# Side-chain substitutions in a minibinder against a phasin family protein

The target is a phasin family protein from Oceanospirillaceae, or possibly one domain of it. Its modelled binding site is an extended, mostly helical surface, where methionines, phenylalanines and aliphatic residues are interspersed with polar ones.

Target sequence: MQDTILTAFTEQAKTMYAPMAKFNSLFVENMEKMTDFQLNAIKSYAEMGLDQMKKASDIKDAESMRSFTSAQAEAASALNKKIMEDAKTFSDMALEFKAQVESIMEEARTTAATTATTAKPATKTTAKTAA

The binder is an 81-residue miniprotein that meets this surface mainly through two helices.

Starting sequence: SGPFFFLSGENFEEDAREVVDEFFDLPRDFRRRPVRIVLGLFDAQLRILDRLERRVGDDDPELAALIRAAKRSIRRHAAAL

A model of the two together, with the target as the first chain:
């Protein structure tokens, strides 16, 4: 004789566990991706800055000073563009993760509501039998 | 093993929402740290150009003007961040 109560309990446990597993997996995946992106971006900014500082040691005369000055303006423009693009990419990654989490929460709420509707009120069943 | 490993089924939605809120604070902080690094690089560029401008003085007005234009451009980029 199969226990209907045991089956209902097992299904409820699966319903609660699945969203937790999905969330943990998504969190680790997105944290890794976003961390790697930022570290690579910061390395790129530092390399661009160091390259310009190295060029400063080559200033010898007015011609090299003019060349360095123009290169600084161009380097600053390029760096500003890159960090603006990187910030947008990073923001998009965060928004995608948020959307994925909200989808998981909605699925969990919908499943919980469906389970509650089909699991008719066991609270009306009183196990108060003195016999 | 991590803080998310212990999310309970009873309070999963609330616990997950709290973790998401903390996580979004983290991306905002990550975004600001690269900006501070780049602003520091712009500041270093401006300091070098200040020194060059003082060295040129009145001896080469066209070069001094070029240096001042570059400084304005860098300041403009810094302000945009």

Structures and the effect of each swap are computed predictions, not measurements. Each round modifies the parent sequence, meaning the best design so far, and is judged against it.

## Round 1: L52F

The swap L52F, late in the binder's first helix, is disfavored by the calculation. Leucine lies against target I59, M65 and F68, and phenylalanine reaches the same residues. The ring thus adds bulk without finding a new partner, and may fit this hydrophobic patch less comfortably. L52 is retained.

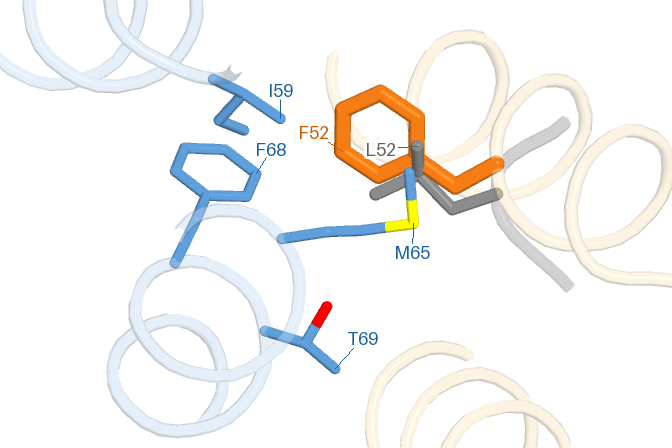
The L52F swap, with the old side chain in gray, the new one in orange and target I59, M65, F68 and T69 in blue. Here and below, any dashes link polar atoms that lie close in one sampled model; the description keeps to bonds found in a majority of the models.

## Round 2: P27A and L41F

Together, P27A and L41F in the first helix are predicted to strengthen binding. Binder position 27 shifts its contact from target A94 to F90. At position 41, leucine touches target Y45, G49 and L79, whereas phenylalanine covers A46, G49, L50 and M53.

Glycine leaves a hollow on a helix surface that a flat ring can fill, and alanine restores the backbone amide hydrogen that proline lacks. Either effect could contribute, and this round cannot separate them. Both swaps enter the parent sequence.

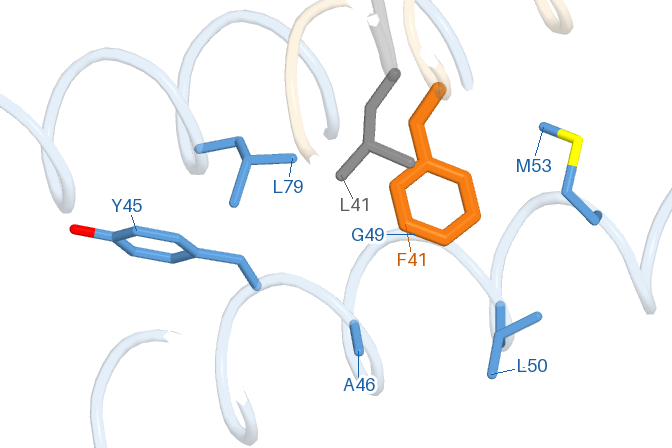
The L41F swap beside target Y45, A46, G49, L50, M53 and L79.

## Round 3: Q45P

Q45P, within the first helix, is computed to be strongly unfavorable. Glutamine forms a hydrogen bond with target Q72, while proline only grazes target F68 and Q72. Proline also interrupts the backbone hydrogen bonding of a helix, so the penalty may combine a lost polar contact with local distortion. The swap is discarded.

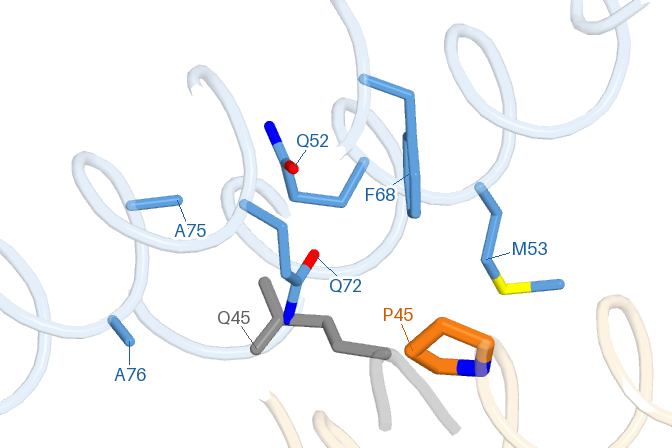
The Q45P swap, with target residues including M53, F68 and Q72.

## Round 4: F24I

The calculation disfavors F24I in the first helix. Phenylalanine spans target A94, L95 and K98, but isoleucine reaches only A94. The shorter, branched side chain probably cannot cover the surface formed by the target leucine and the hydrocarbon stem of the lysine. The parent sequence keeps F24.

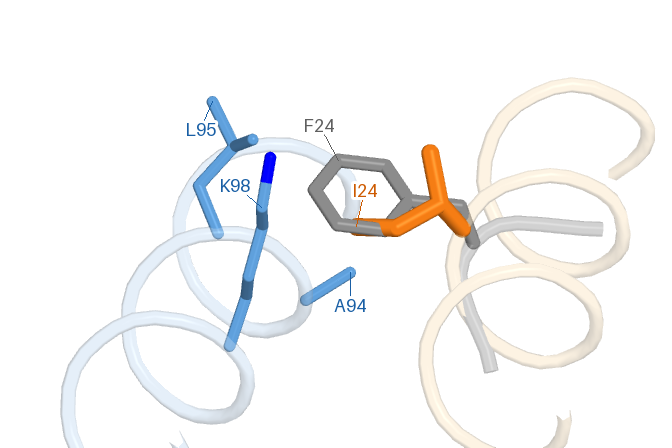
The F24I swap next to target A94, L95 and K98.

## Round 5: L66V

In the second helix, L66V is predicted to weaken binding greatly. Leucine rests on target R66 and T69, and valine instead meets M65 and R66. The binder also sits differently: its E62 gains a salt bridge to target R66, but its distant F30 loses contact with target M34 and T35, along with a backbone hydrogen bond to Q38. Shortening this side chain may therefore disturb packing far along the interface. L66 stays.

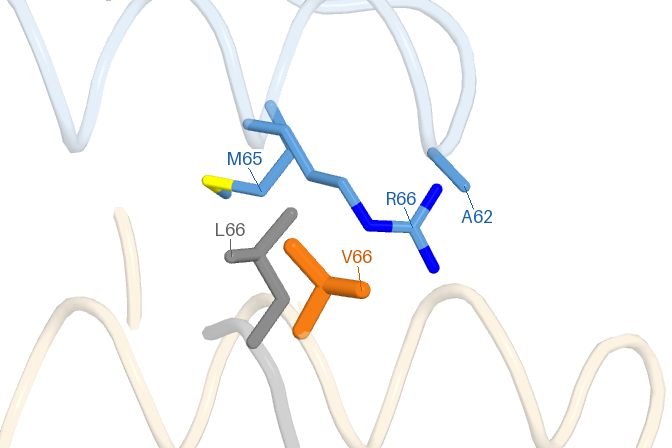
The L66V swap near target A62, M65 and R66, with the old binder superimposed on the new pose.

## Round 6: E13V

E13V, early in the first helix, leaves predicted binding essentially unchanged. Glutamate touches target M105 and forms a salt bridge with R109, and valine keeps only the M105 contact. The ion pair appears to contribute little, perhaps because water competes for both charges. The swap is not carried forward.

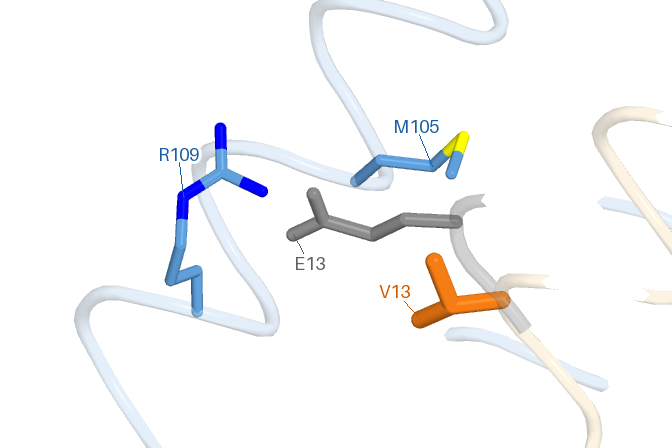
The E13V swap with target M105 and R109.

## Round 7: I48L

The first-helix swap I48L is computed to be unfavorable. Isoleucine bridges target M53 and F68, whereas leucine touches only F68, and neighboring binder L49 loses target T69. Because the two side chains are isomers, the result suggests that the position of the branch matters here. The parent sequence retains I48.

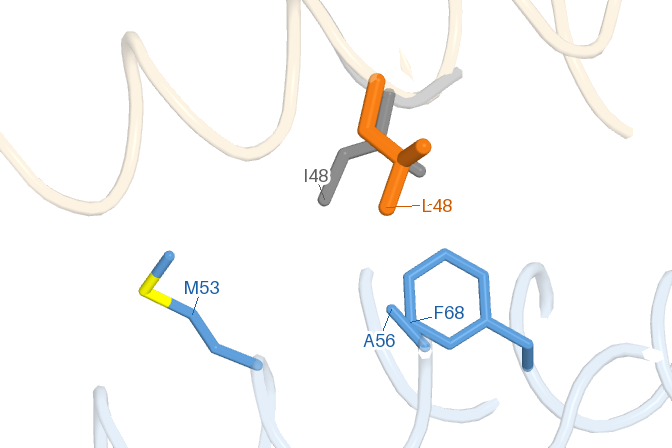
The I48L swap among target M53, A56 and F68.

## Round 8: L63F

L63F, near the start of the second helix, is favored by the calculation. Leucine contacts target A62, M65 and R66. Phenylalanine keeps M65 and extends to the target loop formed by I59, K60 and D61, where a broad ring can plausibly lie against both backbone and side-chain carbons.

The pose adjusts as well. Among other changes, binder Q45 gains target F68 and binder I48 gains target A56, while binder V38 loses target Y45. The benefit may therefore not be wholly local. F63 joins the parent sequence.

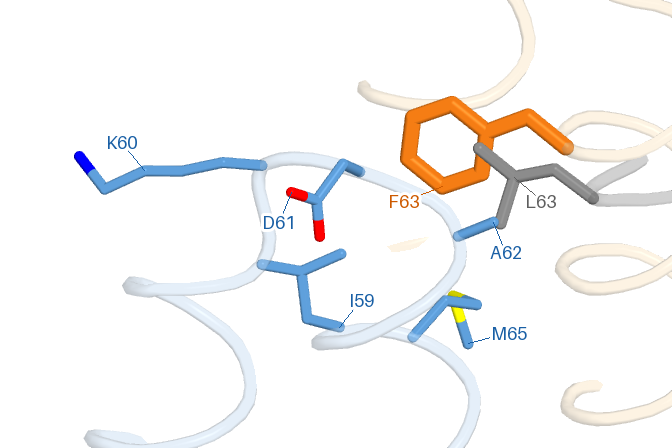
The L63F swap by target I59, K60, D61, A62 and M65, with the old binder superimposed on the new pose.

## Round 9: F30M

Weaker binding is predicted for F30M in the first helix. Phenylalanine lies among target Q38, D86, A87 and F90, and methionine keeps only Q38 and F90. A narrow, flexible chain probably fills this space less completely than a ring, and it gives up aromatic pairing with target F90. F30 remains in the binder.

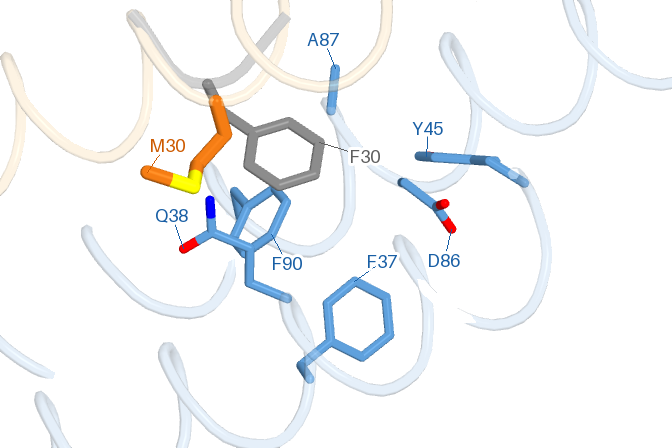
The F30M swap, with target residues including Q38, D86, A87 and F90.

## Round 10: F23Y

The calculation is indifferent to F23Y in the binder's first helix. Phenylalanine contacts target F27, N30, M31, M34, A94 and F97. Tyrosine loses M31 and A94, while elsewhere binder F12 gains target M105. The added hydroxyl seems to be accommodated without offering an advantage, and the parent sequence is unchanged.

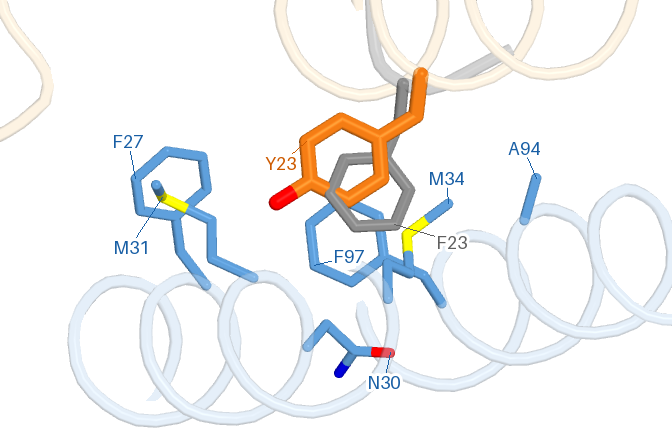
The binder's F23Y swap amid target F27, N30, M31, M34, A94 and F97.

## Round 11: F41I

F41I, in the first helix, is heavily disfavored by the calculation. Of the target patch comprising A46, G49, L50 and M53, isoleucine touches only G49, and binder I74 also loses target F68. This supports the idea that a ring suits the hollow over the glycine, although it does not show how much of the gain in round 2 comes from L41F. F41 is kept.

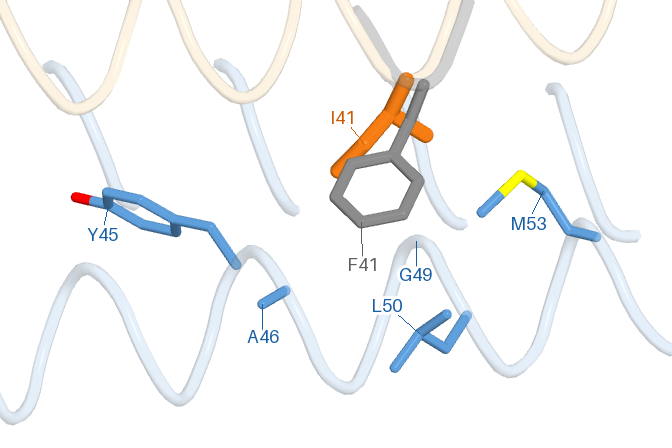
The F41I swap over target Y45, A46, G49, L50 and M53.

## Round 12: E13Y and F42A

The first-helix pair E13Y and F42A is computed to be roughly neutral. Tyrosine maintains contact with target M105 but gives up the salt bridge to R109, as valine does in round 6. Binder F42 touches target A76, whereas alanine has no consistent partner. Both positions appear tolerant, though opposing effects could be cancelling. Neither swap is adopted.

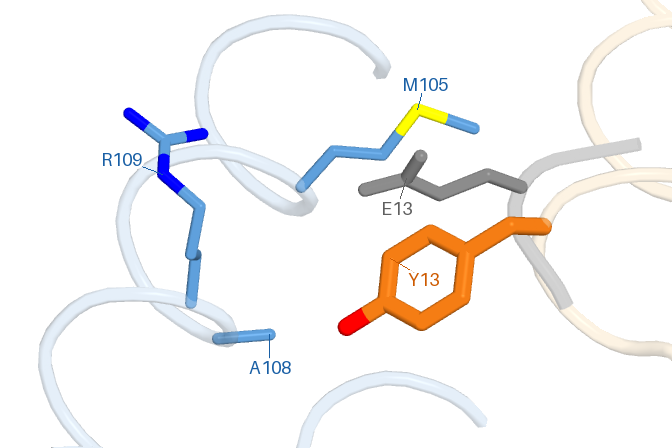
The E13Y swap alongside target M105, A108 and R109.

## Round 13: I74R

A large loss of binding is predicted for I74R in the second helix. Isoleucine sits against target F68 and Q72. Arginine makes a hydrogen bond to the Q72 backbone but leaves F68, and nearby binder F42, Q45 and A70 lose target A76, F68 and T69, respectively. The new bond probably cannot repay the cost of placing a long, charged group in closely packed surroundings. The binder keeps I74.

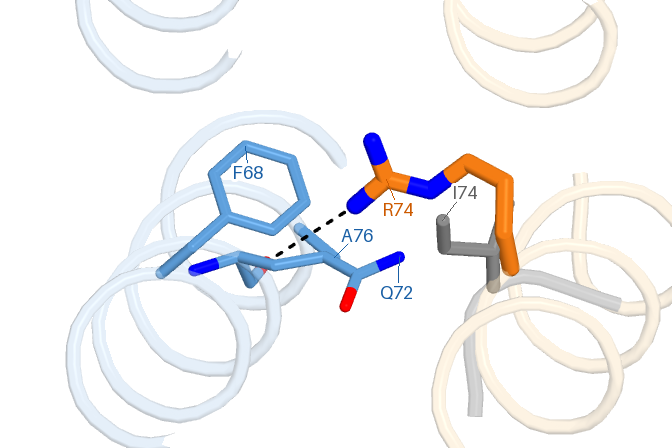
The I74R swap facing target F68, Q72 and A76.

## Round 14: A27E

A27E, in the first helix, is neither favored nor disfavored by the calculation. Alanine touches target F90, and glutamate adds M34, S91 and A94, with a hydrogen bond to the S91 backbone. The cost of stripping water from the carboxylate may offset this wider contact. Alanine stays in the parent sequence.

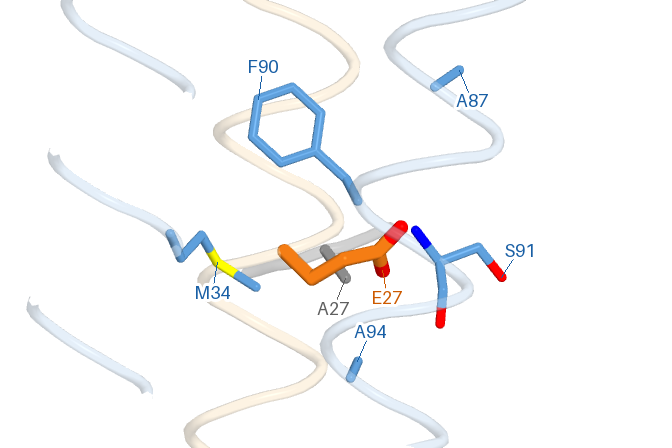
The A27E swap with target M34, A87, F90, S91 and A94.

## Round 15: F12W and I67Q

Combining F12W in the first helix with I67Q in the second is computed to be unfavorable. Phenylalanine nestles against target P19, M20, F23 and I104, while tryptophan leaves that cluster for M105. At binder position 67, glutamine makes fuller contact with target M65, which isoleucine only brushes. The indole may be too large for the cluster, or the polar amide may suit methionine poorly, but the effects are not separated. Both swaps are dropped.

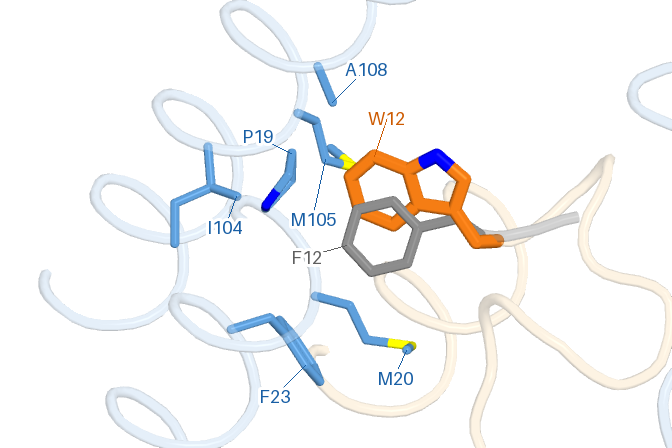
The F12W swap near target P19, M20, F23, I104, M105 and A108.

## Round 16: F23L

The binder swap F23L, in the first helix, is computed to be favorable. Leucine retains target M31 and F97 while giving up the ring's contacts with F27, N30, M34 and A94, so the contacts alone do not explain the gain. Since tyrosine is neutral here, one possibility is that either ring slightly crowds a space that leucine occupies more easily. L23 is carried into the parent sequence.

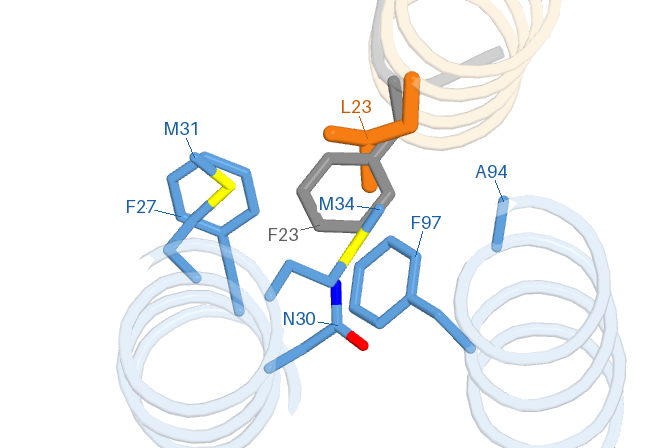
The binder's F23L swap amid target F27, N30, M31, M34, A94 and F97.

## Round 17: L81K

At the binder's C-terminus, L81K is predicted to weaken binding. Leucine leans on target N80, and lysine replaces this packing with a hydrogen bond to the same residue. A bond made by a flexible side chain at the end of the protein may be worth less than the nonpolar contact it displaces. L81 is retained.

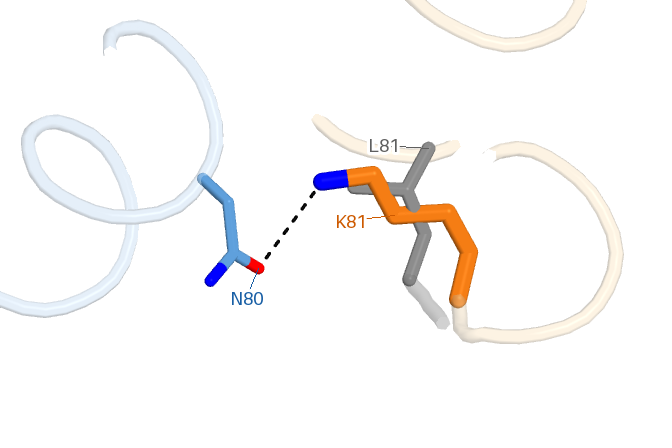
The L81K swap beside target N80.

## Round 18: F63Y

F63Y, in the second helix, makes no appreciable difference to predicted binding. Tyrosine keeps target D61 and M65 but exchanges I59 and K60 for A62, and binder I48 loses target M53. Taken with round 8, this suggests that having a ring matters more than exactly which loop residues it touches. The parent sequence keeps phenylalanine.

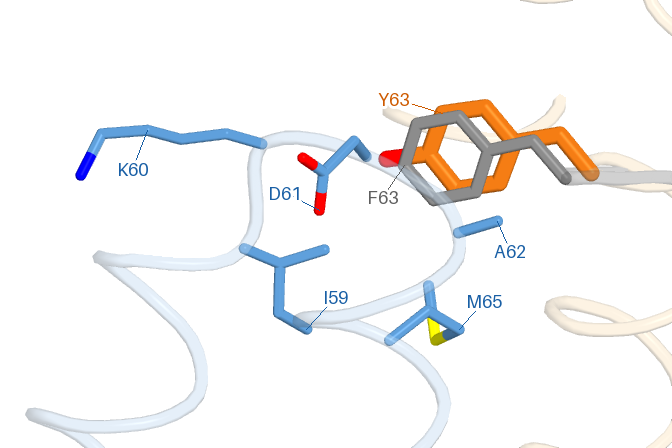
The F63Y swap by target I59, K60, D61, A62 and M65.

## The design carrying F23L, P27A, L41F and L63F

The best design overall is the one reached in round 16. It is strongly favored over the starting sequence by the calculation, and its interface is predicted with confidence.

Final sequence: SGPFFFLSGENFEEDAREVVDELFDLARDFRRRPVRIVLGFFDAQLRILDRLERRVGDDDPEFAALIRAAKRSIRRHAAAL

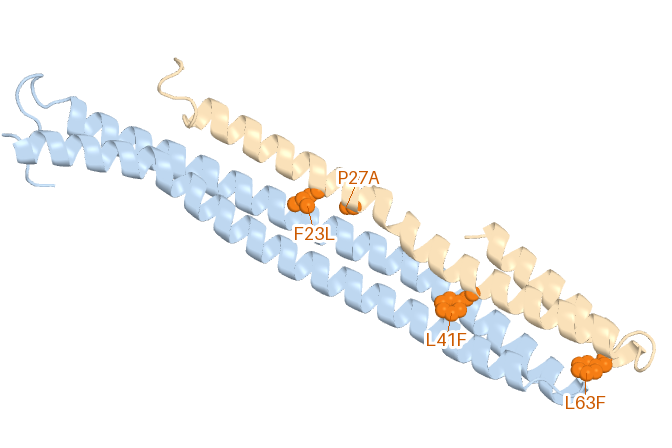
The final complex, with the target in pale blue, the binder in pale orange and side chains that differ from the start as orange spheres.

## What the target asks of a binder

The predictions favor a long hydrophobic face with side chains matched in shape to each patch. Aromatic rings are preferred at binder position 41, over target G49 and M53; at 24, against target A94, L95 and K98; and at 30, between target Q38 and F90. Phenylalanine and tyrosine serve about equally at binder position 63, beside the target's I59 to D61 loop. Binder F12 also seems worth keeping, although the evidence comes from a paired swap.

Aliphatic residues are favored elsewhere on the binder: leucine at 23, 52, 66 and 81, and isoleucine at 48 and 74. Binder Q45 supplies a hydrogen bond to target Q72 within this nonpolar face. Binder position 13 tolerates losing its charge, 27 accepts alanine or glutamate, and 42 may not need its ring.

The changes the predictions most strongly discourage are proline at binder position 45, arginine at 74, and the smaller, β-branched isoleucine at 41 and valine at 66. Added bulk or a new hydrogen bond does not by itself improve predicted binding to this target, which appears to depend more on how closely each side chain fits.